The target is thiopurine S-methyltransferase from Pseudomonadaceae, possibly one domain of it: MEAAFWISKWERNEIGFHVPEVSAYLTRNWASLELVAAGSRVLVPLCGKTLDMVWLAEQGYQVVGIELSQVAVESFFAEQGLSPMQEKRGDLVLYKAGPYEIVQGDFFKVGAEQVAACAGFYDRAALIALPENMRPSYVKQISRLMPAKAKGLLVTLEYDQDQRAGPPFSVSEHELHALYGSAWGLTCLERNDVLAENAKFARQGVIRLDEVVYRISR

The starting design, a 70-residue minibinder: GREHREFRYGEYRVDVDGDHDRDRVYYEIDLEDSDGDRYRIELTLYNSDGDRRLSQIEFYFVIFQYLMYH

Here is the predicted structure of the unmutated complex.
Amino acid sequence: MEAAFWISKWERNEIGFHVPEVSAYLTRNWASLELVAAGSRVLVPLCGKTLDMVWLAEQGYQVVGIELSQVAVESFFAEQGLSPMQEKRGDLVLYKAGPYEIVQGDFFKVGAEQVAACAGFYDRAALIALPENMRPSYVKQISRLMPAKAKGLLVTLEYDQDQRAGPPFSVSEHELHALYGSAWGLTCLERNDVLAENAKFARQGVIRLDEVVYRISR
Amino acid sequence: GREHREFRYGEYRVDVDGDHDRDRVYYEIDLEDSDGDRYRIELTLYNSDGDRRLSQIEFYFVIFQYLMYH
């Protein structure tokens, strides 16, 4: 019985932090993965309460999220009007309702069996959250969780890391090739200079800020 | 029990206090950015089966979700 605690956290500091819209990058580019929605599962690492999961479900996918915060997971289901089943699996808790399965716990402790047969993944908020030295481990975990043939949509930022320390961190296309290596192919789908829309970056001295969308496949 | 950590996360100096009380741990995560602006994240974990402690990676992910969506 944790609703009162969740509401207290909500009241203190979470008003205004919910992202109210589905990412245009997702809606514009997902079709390029050519994943048939019926029977396909899509992994969303570090999903929070993102409405991007709702959009994916509306396209007919089963959505598999991974999220550490129990409050975020419960809030997501409550906002969707769903009452999830819960199943404790060691240090992880599986929440299931409707088209959603959310594995609550540490991303690096999730096994392939918990996210079984996700043919696609969507990464907008996980890779760019990590300092450079942690990114290889993240990509290794993604590679372990995904099946032998898998596709993903990845959104990154590129800026001069010496001009702003992050987060979010700059991850260059060169670094992506090093991280994903020869096992995965990378295709740049779009690159947009968004500095004008990001005053904090500009104020802190960033002079060029690109958002970049990649299709990843193996 | 009590838990205390200090580390950097990009531009942020991070100070974490954890208070382990029966079946819960309460985290206060204080951030200070390079402009000197301060932020506080409050997080509770329910731990009926044992002690729950966040790893360094888990703190990065919690903080980033806050910054991106808050």

The site is made mostly of target loops and helices. The binder's helix lies against a largely nonpolar surface that includes target Leu46, Leu68, Phe108, Ala129, Met134 and Pro167, while acidic binder residues pair with target Arg164, Lys200 and Arg203. All structures and binding outcomes here come from computation, and none is measured. Every swap is in the binder.

## Mutant 1

Tyrosine goes in place of Glu11, and arginine in place of Tyr69. Glu11, in a loop, forms a salt bridge with target Arg164 and hydrogen bonds with Gly166 and Gln204; Tyr69, on the helix, rests on target Val19.

The pair is likely a large setback, and the model cannot place the binder reliably. Losing the salt bridge may be responsible, but so may the added positive charge. The start remains the best design so far.

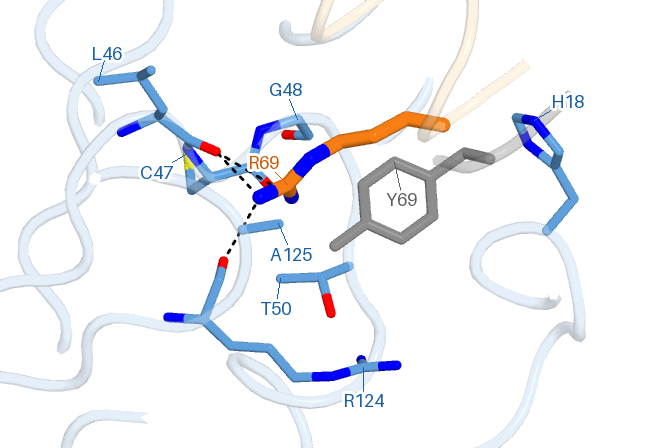
Arginine in place of Tyr69 near target His18, Leu46 and Arg124, with the old side chain gray, the new one orange and target residues blue. The close-ups each come from a single predicted structure, whose polar contacts are dashed; the text follows the consensus of the predictions, so the two can differ.

## Mutant 2

This mutant has phenylalanine in place of Tyr9 and asparagine in place of Tyr46, both on strands. Tyr9 hydrogen-bonds to the backbone of target Ala129 and packs there and against Pro131, Pro167 and Phe169. Tyr46 touches target Glu2.

In our computational screen, binding is predicted to stay about the same, so neither swap is kept. Phe9 retains the packing without the hydrogen bond, and Asn46 makes no lasting contact. The ring at position 9 seems to matter more than its hydroxyl.

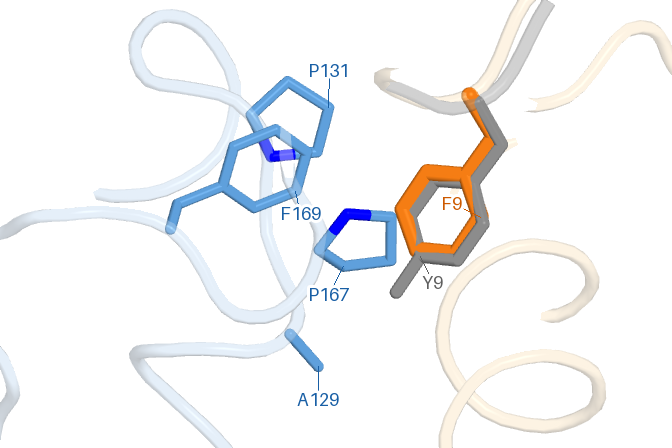
Phenylalanine in place of Tyr9, with target Ala129, Pro131, Pro167 and Phe169.

## Mutant 3

Phenylalanine in place of Tyr9 returns, with tyrosine in place of Phe64. From the helix, Phe64 fills a patch formed by target Ala125, Ile128, Ala129, Pro167 and Pro168.

As a variant of the best design so far, this is predicted to be an equally effective binder, and is set aside. Both rings keep their packing partners, suggesting that the patch has room for a hydroxyl.

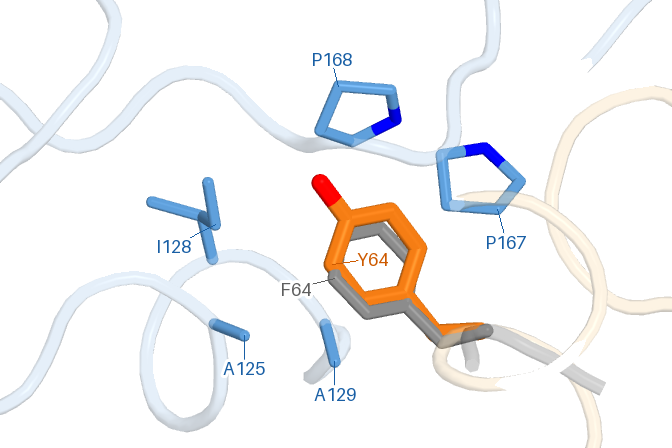
Tyrosine in place of Phe64, among target Ala125, Ile128, Ala129, Pro167 and Pro168.

## Mutant 4

Lysine goes in place of Tyr46, beside target Glu2, and valine in place of Glu58. Glu58, on the helix, contacts target Leu68 and sits near the like charge of Asp106.

Basically, the swaps push predicted binding nowhere, and are dropped. The binder shifts, with Lys46 grazing target Gln70 and Val58 still on Leu68. Removing the apparent repulsion brings no net gain here.

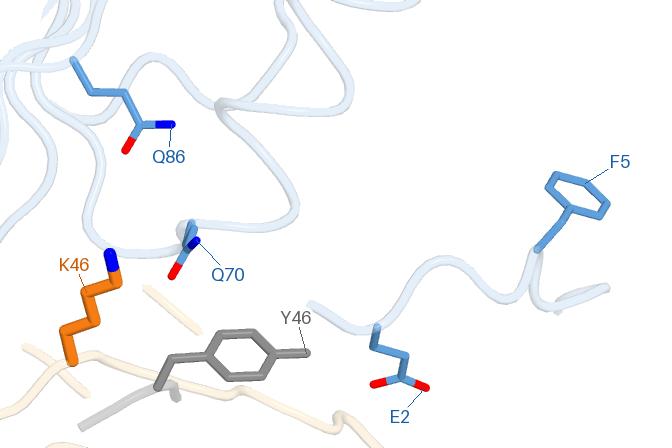
Lysine in place of Tyr46, with target Glu2, Phe5, Gln70 and Gln86.

## Mutant 5

Here arginine is in place of Glu42, a strand residue that only brushes target Lys9, and methionine is in place of Phe64, in the alanine and proline patch.

The combination is likely a wash and is not kept. Arg42 finds no regular partner, while Met64 holds target Ile128, Ala129 and Pro168. A long, flexible nonpolar chain can apparently stand in for the ring.

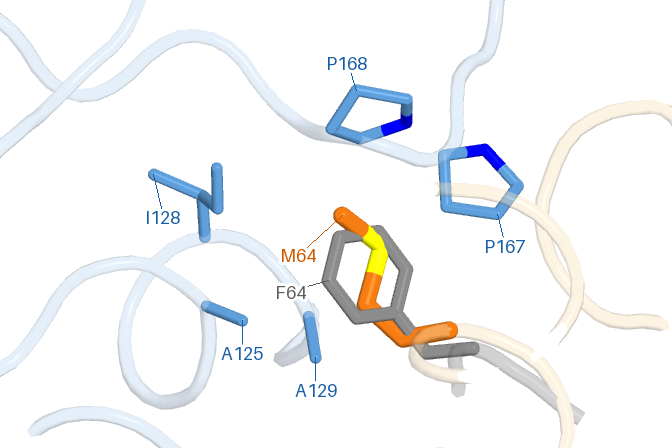
Methionine in place of Phe64, beside target Ile128, Ala129 and Pro168.

## Mutant 6

Glutamine goes in place of Arg52, a loop residue near the like charge of target Lys109, and valine in place of Phe64, in the same patch.

Our screen predicts much weaker binding, and the mutant is discarded. Gln52 only skims target Asp91 and Lys109, and Val64 reaches just Ala129. Valine is probably too short for the patch and suits a helix poorly, though the loss of Arg52 may contribute.

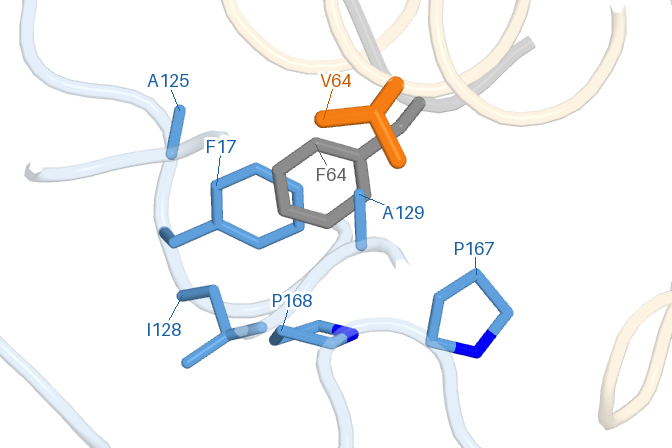
Valine in place of Phe64, with target Ala125, Ile128, Ala129, Pro167 and Pro168.

## Mutant 7

This mutant carries asparagine in place of Ser55 and tyrosine in place of Phe61. Ser55, in a loop, grazes target Asp106; Phe61, on the helix, nestles among target Leu46, Phe108, Ala129 and Leu130.

It is predicted to bind as well as the best design so far, which stays. Asn55 hydrogen-bonds to target Asp106, and Tyr61 to the backbone of Ala126 while leaving Phe108. The new bonds may only repay the cost of shedding water.

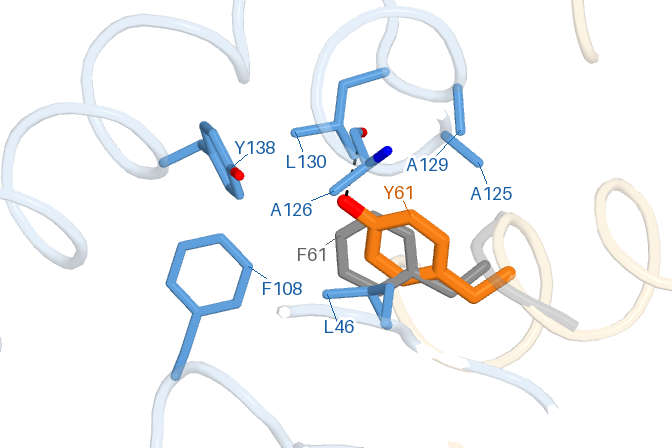
Tyrosine in place of Phe61, among target Leu46, Phe108, Ala126, Ala129 and Leu130.

## Mutant 8

Tyrosine in place of Phe61, by target Leu46 and Ala129, now comes with tyrosine in place of Asp33, a strand residue salt-bridged to target Lys200.

The swaps push predicted binding sharply downward and are dropped. No dependable binding arrangement emerges. Since Tyr61 is tolerated in mutant 7, suspicion falls on position 33, where a bulky neutral ring replaces the acid.

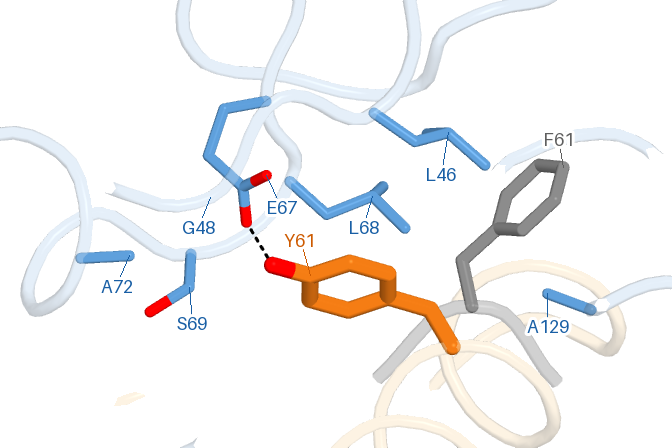
Tyrosine in place of Phe61, with target Leu46, Glu67, Leu68 and Ala129.

## Mutant 9

Alanine goes in place of Tyr12, a strand residue that packs against target Pro167 and hydrogen-bonds to Lys200. Tryptophan goes in place of Glu58, by target Leu68 and Asp106.

This is likely a major setback and is not kept. The binder's position becomes uncertain. Alanine may leave the proline uncovered, or tryptophan may crowd the helix face.

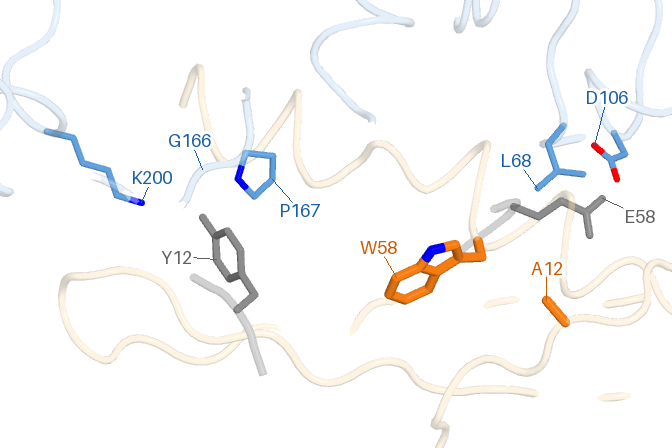
Tryptophan in place of Glu58 and alanine in place of Tyr12, overlaid on the earlier design's pose, with target Leu68, Asp106, Pro167 and Lys200.

## Mutant 10

Phenylalanine is in place of Arg24, on a strand, and glycine in place of Asp35, in a loop. The old residues form salt bridges with target Glu2 and Arg203, respectively.

The screen predicts far weaker binding, so the start stands. The model settles on no trustworthy complex. The lost charge pairs are a plausible cause, but their shares cannot be separated.

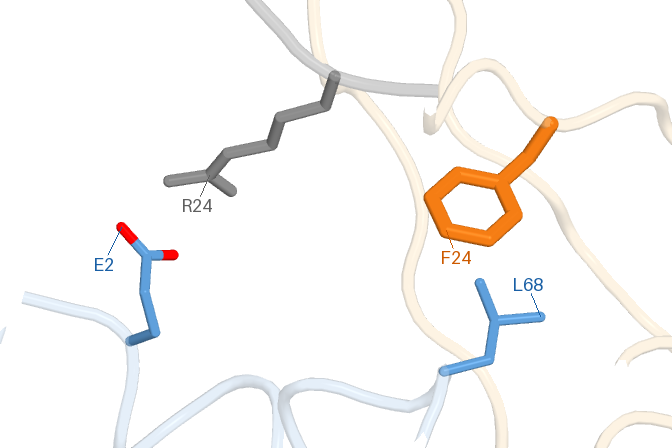
Phenylalanine in place of Arg24, overlaid on the earlier design's pose, with target Glu2 and Leu68.

## Mutant 11

Methionine in place of Phe64, in the alanine and proline patch, is paired with aspartate in place of Tyr69, which rests on target Val19.

The mutant is a stronger predicted binder and becomes the best design so far, carrying both swaps forward. Met64 packs as in mutant 5, and Asp69 has no stable partner. Binder Phe61 gains target Phe107, while binder Gln65 loses its hydrogen bond to Leu46. Met64 brings no gain in mutant 5, which points toward Asp69, although its contacts do not explain the benefit.

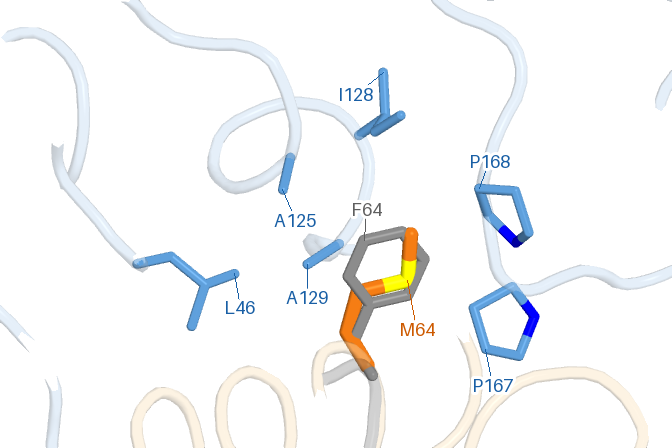
Methionine in place of Phe64, with target Leu46, Ile128, Ala129 and Pro168.

## Mutant 12

Arginine goes in place of Ser34, a loop residue just touching target Gln204, and lysine in place of Gln65, which lies on the helix against target Gly48.

Basically, this pushes predicted binding downward, and both swaps are dropped. Arg34 and Lys65 hydrogen-bond to the backbones of target Gln204 and Leu46, respectively. However, the binder shifts, and its strand residues Leu43 and Tyr46 lose packing on target Leu68, Lys88 and Val93, which may outweigh the new bonds.

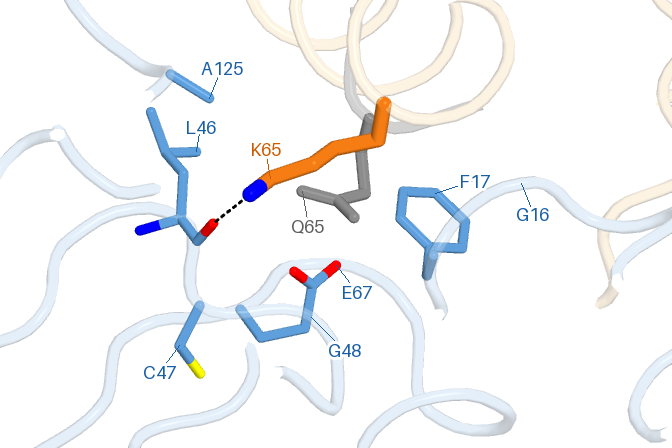
Lysine in place of Gln65, near target Leu46, Cys47, Gly48 and Glu67.

## Mutant 13

Proline goes in place of Tyr46, now lying on target Lys88, Asp91 and Val93. Tyrosine goes in place of Met64, which contacts target Ile128, Ala129 and Pro168.

The pair is likely an improvement, and this is the new best design so far. Pro46 only brushes the old partners. Tyr64 gives up target Ile128 but adds Ala125 and Pro167, and binder Glu58 gains a hydrogen bond to the backbone of target Phe108. The ring may cover the prolines better, or Pro46 may reshape the neighboring binder loop; neither swap is isolated.

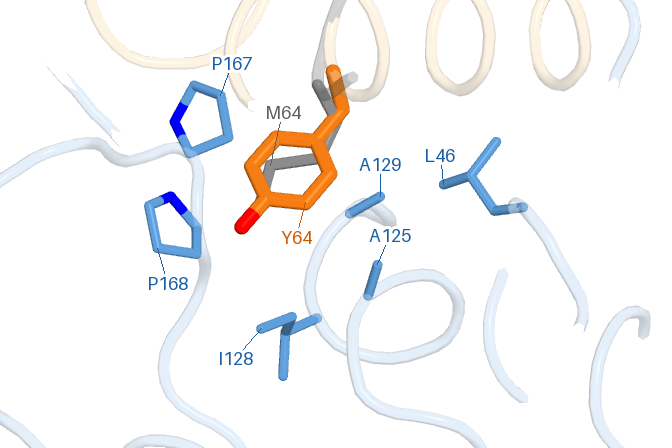
Tyrosine in place of Met64, with target Ala125, Ala129, Pro167 and Pro168.

## Mutant 14

Alanine is in place of Leu54, a loop residue on target Leu68, and lysine in place of Gln65, now against target Leu46, Gly48 and Glu67.

Our screen predicts weaker binding, so neither is kept. Ala54 falls out of contact, Lys65 bonds to the backbone of target Leu46, and binder Arg52 loses a salt bridge with target Asp106. Lysine at 65 appears in mutant 12 as well, making it a suspect, but the lost leucine packing could also matter.

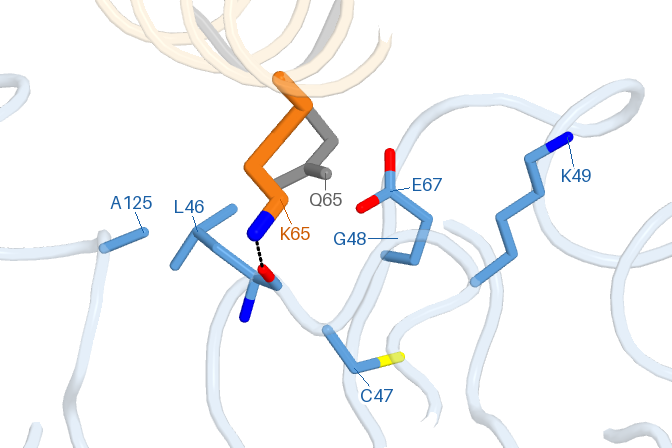
Lysine in place of Gln65, with target Leu46, Gly48, Lys49 and Glu67.

## Mutant 15

Threonine goes in place of Ser55, currently without a steady partner, and proline in place of Ile57, which packs against target Phe108, Leu130 and Met134.

This is predicted to be an equally effective binder and is set aside. Thr55 hydrogen-bonds to target Asp106 and packs on Phe108 and Lys109. Pro57 keeps Phe108 and Met134, and is probably tolerated because it sits in the first turn of the helix. Salt bridges to target Arg203 and Asp91 disappear, perhaps offsetting the gains.

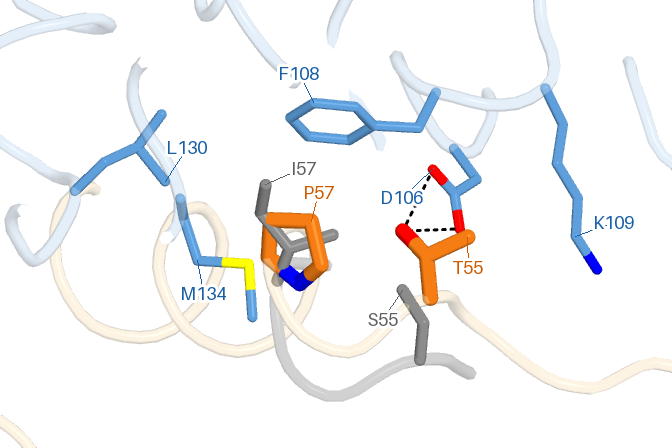
Proline in place of Ile57 and threonine in place of Ser55, with target Asp106, Phe108, Lys109 and Met134.

## Mutant 16

Valine goes in place of Ile57, on target Phe108, Leu130 and Met134, and lysine in place of Leu67, a helix residue grazing target Pro167.

The swaps push predicted binding steeply downward and are dropped. The model gives no reliable placement. Because the smaller proline is tolerated at 57, size alone is an unlikely cause; Lys67 may disturb the binder's fold or bring charge too near nonpolar surface.

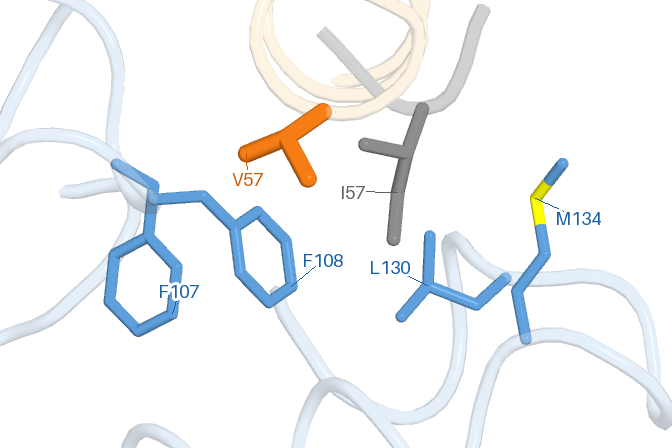
Valine in place of Ile57, overlaid on the earlier design's pose, with target Phe107, Phe108, Leu130 and Met134.

## The design and its target

The best overall is mutant 13, with proline in place of Tyr46, tyrosine in place of Phe64 and aspartate in place of Tyr69. It is predicted to bind far better than the start, with a confidently modelled interface.

Final sequence: GREHREFRYGEYRVDVDGDHDRDRVYYEIDLEDSDGDRYRIELTLPNSDGDRRLSQIEFYFVIYQYLMDH

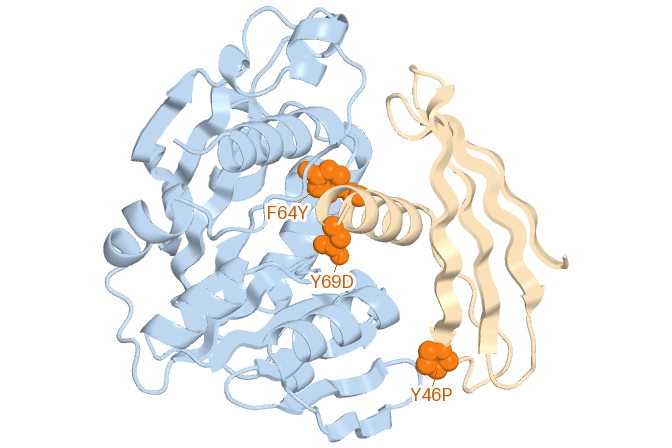
The whole final complex, with the target pale blue, the binder pale orange and side chains that differ from the start as orange spheres.

The predictions favor a nonpolar helix face, with binder Ile57, Tyr60 and Phe61 around target Leu130, and binder Leu54 and Val62 on target Leu68. Position 64 suits an aromatic ring or methionine against the target's alanines and prolines, and rings at binder positions 9 and 12 cover target Pro167. Position 46 needs no ring.

Around this core, the predictions favor keeping binder Glu11 and Asp35 facing target Arg164, Lys200 and Arg203, and binder Arg52 facing target Asp91 and Asp106. They also favor Gln65 by target Leu46, and Asp69, which ends up against target Lys49.

They argue against valine at 64, stripping the acids at 11, 33 or 35, and adding positive charge at 65, 67 or 69, though each warning rests on paired swaps. Extra hydrogen bonds alone do not reliably raise predicted binding.